Engineer: What surface does this antibody Fv cover on its target, the ascorbate-specific PTS system EIIA component from Bacillales?

The target sequence is: MFLSRLTKELVQFEEKIDSWEQAIELASNPLLENGSIKESYVKAMIENVKNFGPYIVLMPQVAMPHARPEDGVEKTGISLLVVKEKVLFETDKSANLFLVLAAEDATNHLTLLQEISDFLSIEENIETLLNATNYEEFLNNLRGK

The starting heavy chain (HC) and light chain (LC) are: VH: EVQLVQSGAEVKKPGESLKISCKGSGYPYGIFYMHWVRQAPGQRLEWMGSIDADFDEPAYNQKFKDRFVFSLDTSVSTAYLQISSLKAEDTAVYYCARVLLKGLIYWGQGTTVTVSS VL: DIQMTQSPSSVSASVGDRVTITCSASQGIGKYLNWYQQKPGKAPKLLIYHASRLQSGVPSRFSGSGSGTDFTLTISSLQPEDFATYYCQYVDVTLWTFGGGTKLEIK

Backbone model:
Amino acid sequence: MFLSRLTKELVQFEEKIDSWEQAIELASNPLLENGSIKESYVKAMIENVKNFGPYIVLMPQVAMPHARPEDGVEKTGISLLVVKEKVLFETDKSANLFLVLAAEDATNHLTLLQEISDFLSIEENIETLLNATNYEEFLNNLRGK
Amino acid sequence: EVQLVQSGAEVKKPGESLKISCKGSGYPYGIFYMHWVRQAPGQRLEWMGSIDADFDEPAYNQKFKDRFVFSLDTSVSTAYLQISSLKAEDTAVYYCARVLLKGLIYWGQGTTVTVSS
Amino acid sequence: DIQMTQSPSSVSASVGDRVTITCSASQGIGKYLNWYQQKPGKAPKLLIYHASRLQSGVPSRFSGSGSGTDFTLTISSLQPEDFATYYCQYVDVTLWTFGGGTKLEIK
């Protein structure tokens, strides 16, 4: 279920991103382009990290940017940015994976969080994402799971 | 750092009501889930239910569908547990706890409620 | 609904003993199980999350194992400060279930 939400257009691969702000912006672009979120949602996610620090780093290597639905969610979606070189925050936190979550209602919110939690609970899944360099590798490596 | 600070101890009489606050800091208020747990003296921890902070949607353990109301005030980063028509058996320590994902849980310090005549 | 059965309900042990506490779920829960230590008058303290991961600041004599339905908390060499009540907890985003607790007493 989780992986079926990540079509080719929603998954991006980069070698290096200069800042965590740029990583959130780039990770969000597919959801902006397909109408799932508004620019105000991207701005809110960035402002949250500025105001509260890198609380979005949920575990080593993984950040999940998230804002309130009224900040600009139009429809449910997720996007994924994989960055080979870790992206640094102002503290000792860093991330290689940026998973943007947008939920239009409470039912979709719960479903997304359960699917994301189940996927991230398996360490091999994280390593598989980190080792992929393109969408075909991403799918092939995770399909064997 | 994520912190949850609860309101102080309460001593109440049966039939009264009260409202426990749980103020959050170190994260943007109004995302993910807040849970409420109680522990009567000498008893196990008892899950009361949760509220989806993004959508202000509570879900209650069936045992706590009456007299217990979860709510949020995003302007002051605070979750509330309101208990009406207090009974002696409502005497307990009440905890709030925030979850981000499964297994990522932060607990408040607890609020002691004593209901006696 | 998922039920958590914790055993034993109490155990008497001496300092230096190895203690094992078990927790069983009524259906498969993967590794979504936490272990807590609670002393009288105090909030529960998280020891182990995700069945086997040690919380920061918790001594390495504590360990957890298991997945699916059967889980174990082990204290490898009991210390005086370890006499407390221990709880397991199933953790989902919106649904939590606690075990009945195991009171660990000095012999």

Analyst: Numbering each chain sequentially, it covers a helical face from the target's Ala106 to Glu123 and the neighboring surface around Tyr55, His66 and Arg68. The HC spans both areas, while the LC lies along the helical face. All structures and binding effects here come from computation, and none is measured in a laboratory.

Engineer: Take the starting design as the reference. What happens with HC tyrosine 27 to asparagine plus HC tyrosine 29 to serine?

Analyst: The mutant is predicted to diminish binding. Position 27 only grazes the target's Phe52 either way, and position 29 trades a faint touch on Arg68 for contact with Ala67. However, HC Pro28 leaves Asn48 and Tyr55, and HC Gly30 loses its backbone hydrogen bond to Arg68. One or both tyrosines may support the loop's shape.

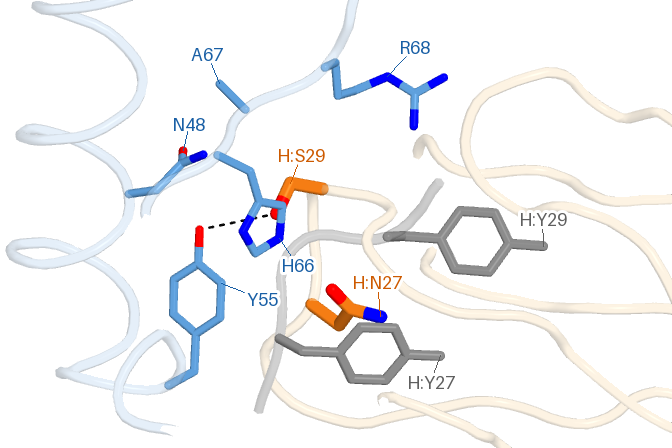
HC tyrosine 27 to asparagine and tyrosine 29 to serine near target Asn48, Tyr55, Ala67 and Arg68, with old side chains gray, new ones orange and target residues blue. Here and below, any dashes link polar atoms that lie close in one sampled model; only those that persist from model to model count as bonds in the text.

Engineer: How about LC threonine 94 to phenylalanine?

Analyst: That is predicted to be advantageous, and it becomes the reference. Both residues rest against the target's Leu110, but a ring probably covers that nonpolar side chain better than a small, partly polar threonine. HC Tyr33 also reaches Leu110 now, while HC Tyr27 gains Tyr55 and HC Ile31 gains Arg68.

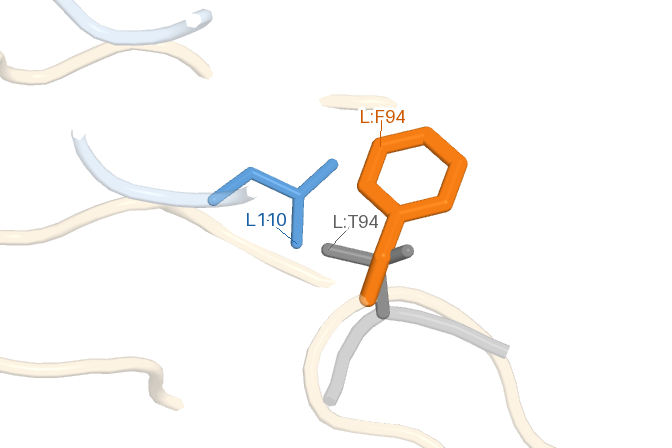
LC threonine 94 to phenylalanine beside target Leu110.

Engineer: And HC proline replacing lysine 102, together with LC valine 93 to leucine?

Analyst: The pair is expected to reduce affinity sharply. HC Lys102 makes a salt bridge with the target's Asp118, a backbone hydrogen bond to Ser117 and contact with Gln114; uncharged proline merely touches Ser117. LC position 93 keeps Leu113 but exchanges Leu110 for Gln114. The lost polar bonds are a plausible cause, though either swap could contribute.

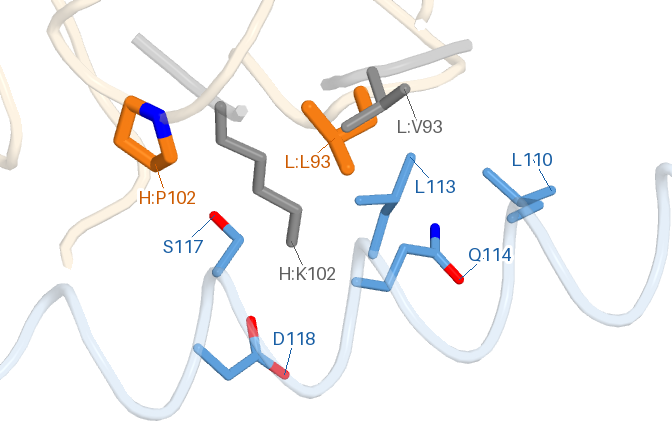
HC lysine 102 to proline and LC valine 93 to leucine, with target Leu110, Leu113, Gln114, Ser117 and Asp118.

Engineer: What does HC tyrosine 29 to lysine do?

Analyst: It is predicted to be strongly deleterious. The tyrosine has no stable contact with the target, and lysine gains one with Phe52. Yet HC Pro28 loses Asn48, HC Gly30 its bond to Arg68, and HC Ile31 its contact with Tyr55. Similar losses accompany the serine mutant, suggesting that this ring positions its neighbors.

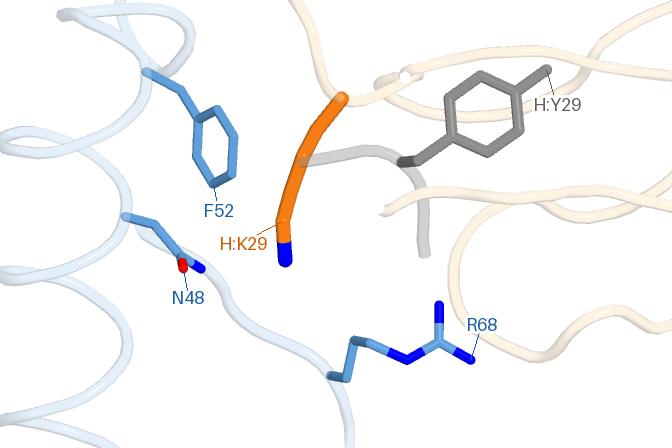
HC tyrosine 29 to lysine near target Asn48, Phe52 and Arg68.

Engineer: Suppose HC tyrosine 29 to lysine comes with LC tyrosine 32 to lysine.

Analyst: This mutant is predicted to be severely damaging. LC Tyr32, in CDR-L1, lies against the target's Asp118 and hydrogen-bonds to it and to the backbone of Ser117 and Asp118. Lysine replaces that network with a salt bridge to Asp118. HC Lys29 again touches Phe52 while its neighbors lose contacts. Since the HC swap fares very poorly alone, we can say only that the LC lysine does not rescue it.

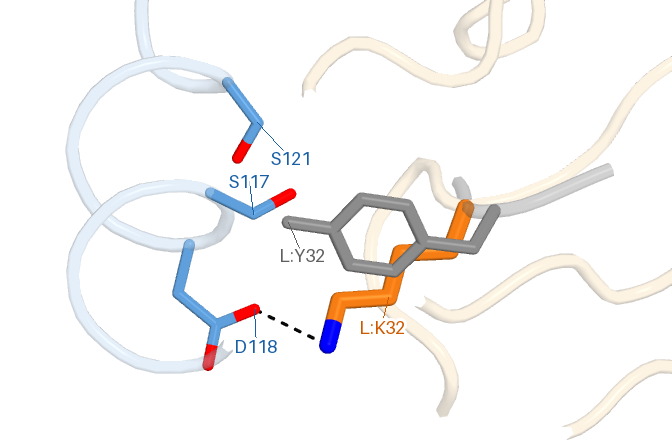
LC tyrosine 32 to lysine with target Ser117, Asp118 and Ser121.

Engineer: What about HC aspartate 54 to phenylalanine with LC leucine 95 to proline?

Analyst: A large drop in affinity is expected. HC Asp54, in CDR-H2, hydrogen-bonds to the target's His66 and His109 and, through backbone, to Arg68. Phenylalanine instead meets Leu58, Met64, His66 and Leu113 as the binder settles differently, bringing HC Asp56 near the like-charged Glu70. LC position 95 has no lasting contact in either form. Losing a polar anchor could explain this, but the proline may also distort its loop.

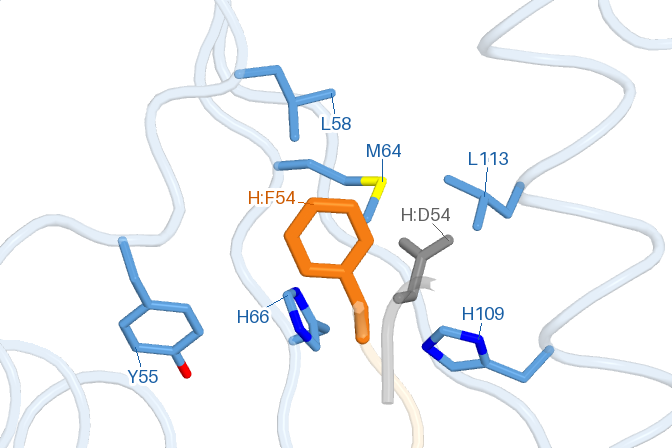
HC aspartate 54 to phenylalanine, the old binder overlaid on the new pose, with target Leu58, Met64, His66, His109 and Leu113.

Engineer: How does LC tyrosine 32 to leucine fare?

Analyst: It is predicted to diminish binding. Leucine touches the target's Ser121, but its side chain cannot hydrogen-bond, and the links to Ser117 and Asp118 vanish. This polar patch seems to need more than nonpolar bulk.

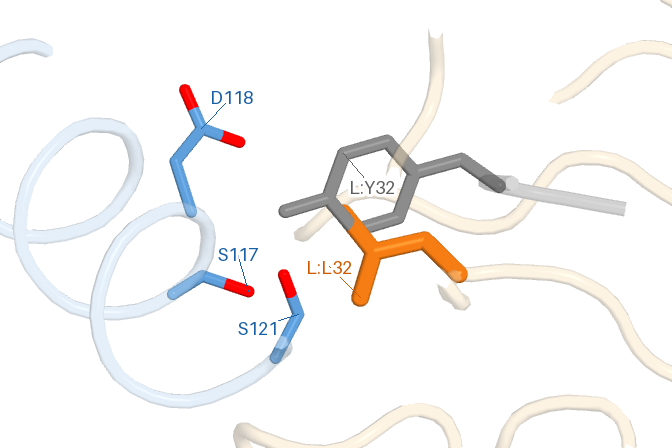
LC tyrosine 32 to leucine beside target Ser117, Asp118 and Ser121.

Engineer: And HC leucine 101 to asparagine?

Analyst: The swap is predicted to be highly deleterious. The leucine, in CDR-H3, nestles against the target's Leu58 and Ile116. The mutant cannot be placed reliably, so its contacts are unknown, but a polar amide is probably a poor match for those hydrocarbon side chains.

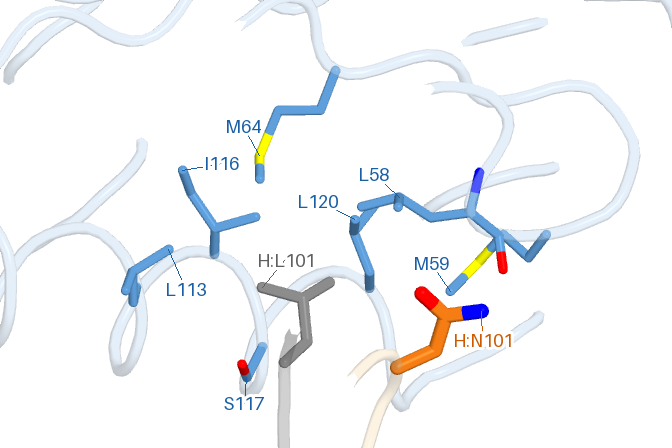
HC leucine 101 to asparagine, overlaid on the earlier pose, with target Leu58, Met64 and Ile116.

Engineer: What does LC valine 93 to leucine do by itself?

Analyst: It is expected to reduce affinity, though less than when paired with HC Pro102, which suggests the proline adds its own harm. Leucine keeps valine's contacts with the target's Leu110 and Leu113 and adds Gln114. Elsewhere, HC Tyr33 loses Leu110 and HC Ile31 loses Ala67, so the different shape may nudge the HC out of place.

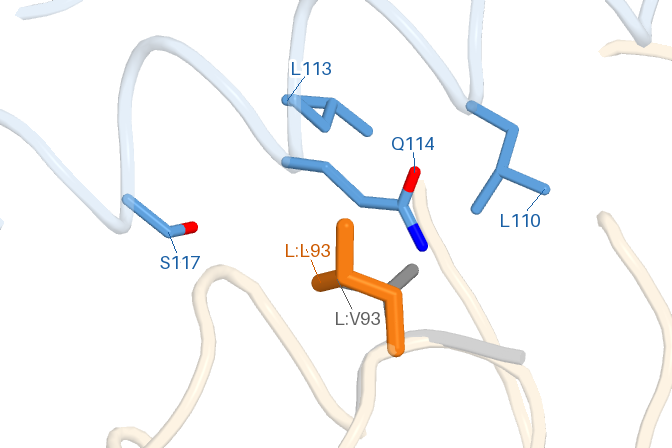
LC valine 93 to leucine among target Leu110, Leu113 and Gln114.

Engineer: How about HC aspartate 52 to valine?

Analyst: That is predicted to diminish binding greatly. The aspartate sits against the target's His109 and hydrogen-bonds to it, which valine's side chain cannot do. No dependable arrangement of the complex emerges, so blaming that bond is an inference.

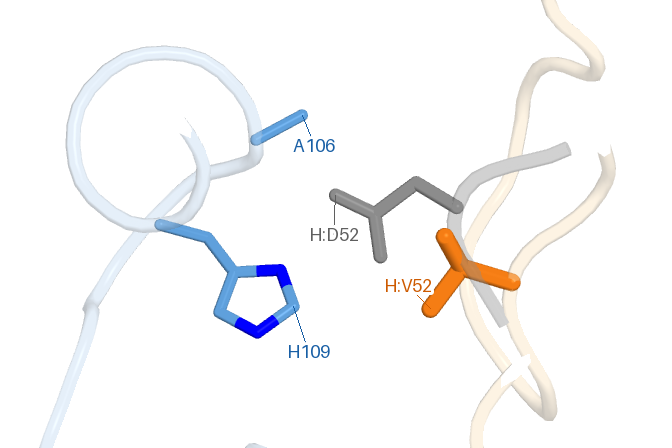
HC aspartate 52 to valine, overlaid on the earlier pose, near target Ala106 and His109.

Engineer: What comes of HC glycine 103 to asparagine with LC phenylalanine 94 to tryptophan?

Analyst: Together they are predicted to boost binding, and this mutant becomes the reference. Asparagine just brushes the target's Ser121, where glycine has no regular contact. Tryptophan stays on Leu110, and LC Val93 gains Gln114. The broader ring may cover Leu110 better, but neither swap can be credited alone.

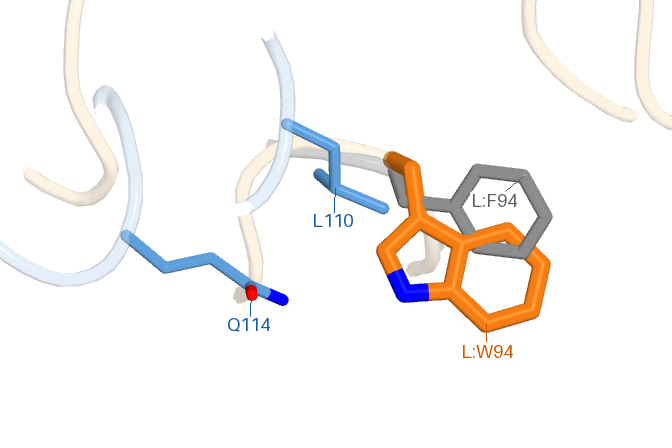
LC phenylalanine 94 to tryptophan with target Leu110 and Gln114.

Engineer: And HC phenylalanine 32 to glutamine plus HC aspartate 52 to serine?

Analyst: The combination is predicted to be very damaging. In the reference, HC Phe32 fits against the target's Met64, His66 and Leu113, while HC Asp52 bonds to His109. The mutant's placement is too uncertain to read. Glutamine gives up the ring and serine the charge and reach, so either could be responsible.

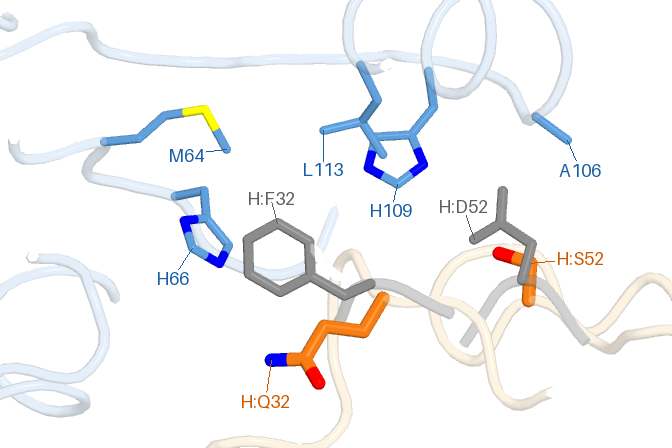
HC phenylalanine 32 to glutamine and aspartate 52 to serine, with target Met64, His66, His109 and Leu113.

Engineer: What about LC tyrosine 32 to tryptophan?

Analyst: It is predicted to be neutral, so tyrosine stays. Tryptophan loses the bonds to the target's backbone but keeps a hydrogen bond to Asp118 and spreads over Ser117, Asp118 and Ser121. Unlike leucine or lysine, both residues combine a ring with a hydrogen-bond donor, which may be what suits this site.

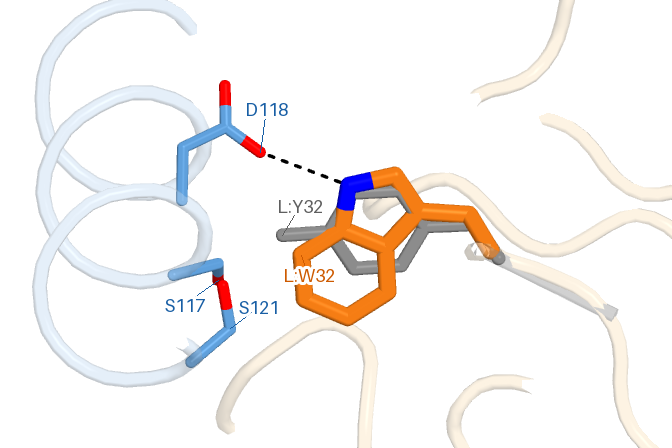
LC tyrosine 32 to tryptophan against target Ser117, Asp118 and Ser121.

Engineer: How does LC valine 93 to isoleucine compare?

Analyst: The swap is predicted to be tolerated, with no clear gain, and valine remains. Both touch the target's Leu110, Leu113 and Gln114. Leucine reaches the same residues, so those contacts don't explain the difference; branching next to the backbone, shared by valine and isoleucine, may fit better.

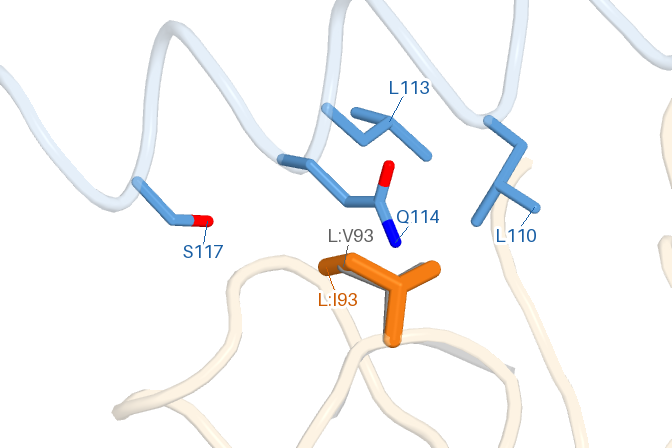
LC valine 93 to isoleucine among target Leu110, Leu113 and Gln114.

Engineer: And HC proline 28 to valine?

Analyst: Affinity is expected to fall. Proline touches the target's Asn48, Phe52 and Tyr55, while valine holds none of them. HC Gly30 and Ile31 also lose their hold on Arg68, although HC Tyr29 now touches it. Proline's rigidity probably helps present this loop.

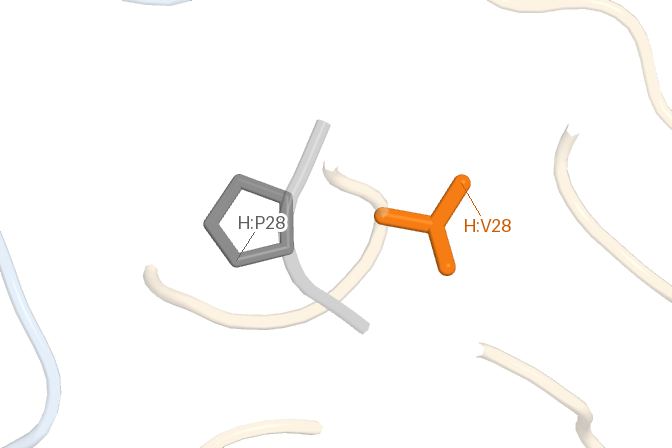
HC proline 28 to valine, the old binder overlaid on the new pose, with no target residue close enough to draw.

Engineer: Which design comes out best overall?

Analyst: The one carrying LC threonine 94 to tryptophan and HC glycine 103 to asparagine. Its interface is modelled with confidence, and it is predicted to bind far better than the start.

Its sequences are: VH: EVQLVQSGAEVKKPGESLKISCKGSGYPYGIFYMHWVRQAPGQRLEWMGSIDADFDEPAYNQKFKDRFVFSLDTSVSTAYLQISSLKAEDTAVYYCARVLLKNLIYWGQGTTVTVSS VL: DIQMTQSPSSVSASVGDRVTITCSASQGIGKYLNWYQQKPGKAPKLLIYHASRLQSGVPSRFSGSGSGTDFTLTISSLQPEDFATYYCQYVDVWLWTFGGGTKLEIK

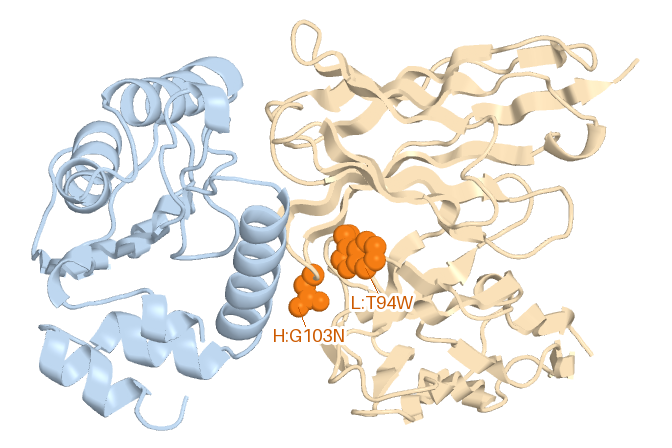
The whole final complex, target pale blue and binder pale orange, with side chains that differ from the start as orange spheres.

Engineer: So what does this target want from a binder?

Analyst: The predictions favor nonpolar cover beside precise polar anchors. That means a large aromatic at LC 94 over the target's Leu110, valine or isoleucine at LC 93, and leucine at HC 101 against Leu58 and Ile116. They favor aspartate at HC 52 for His109, a hydrogen-bonding aromatic at LC 32 for Asp118, and HC Pro28 and Tyr29, apparently to shape CDR-H1. Paired swaps give weaker support for keeping HC Phe32, Asp54 and Lys102 and for adopting HC Asn103.

They argue against putting polar groups on the hydrophobic patches, trading hydrogen bonds for plain bulk, or assuming that a residue without target contacts is free to change.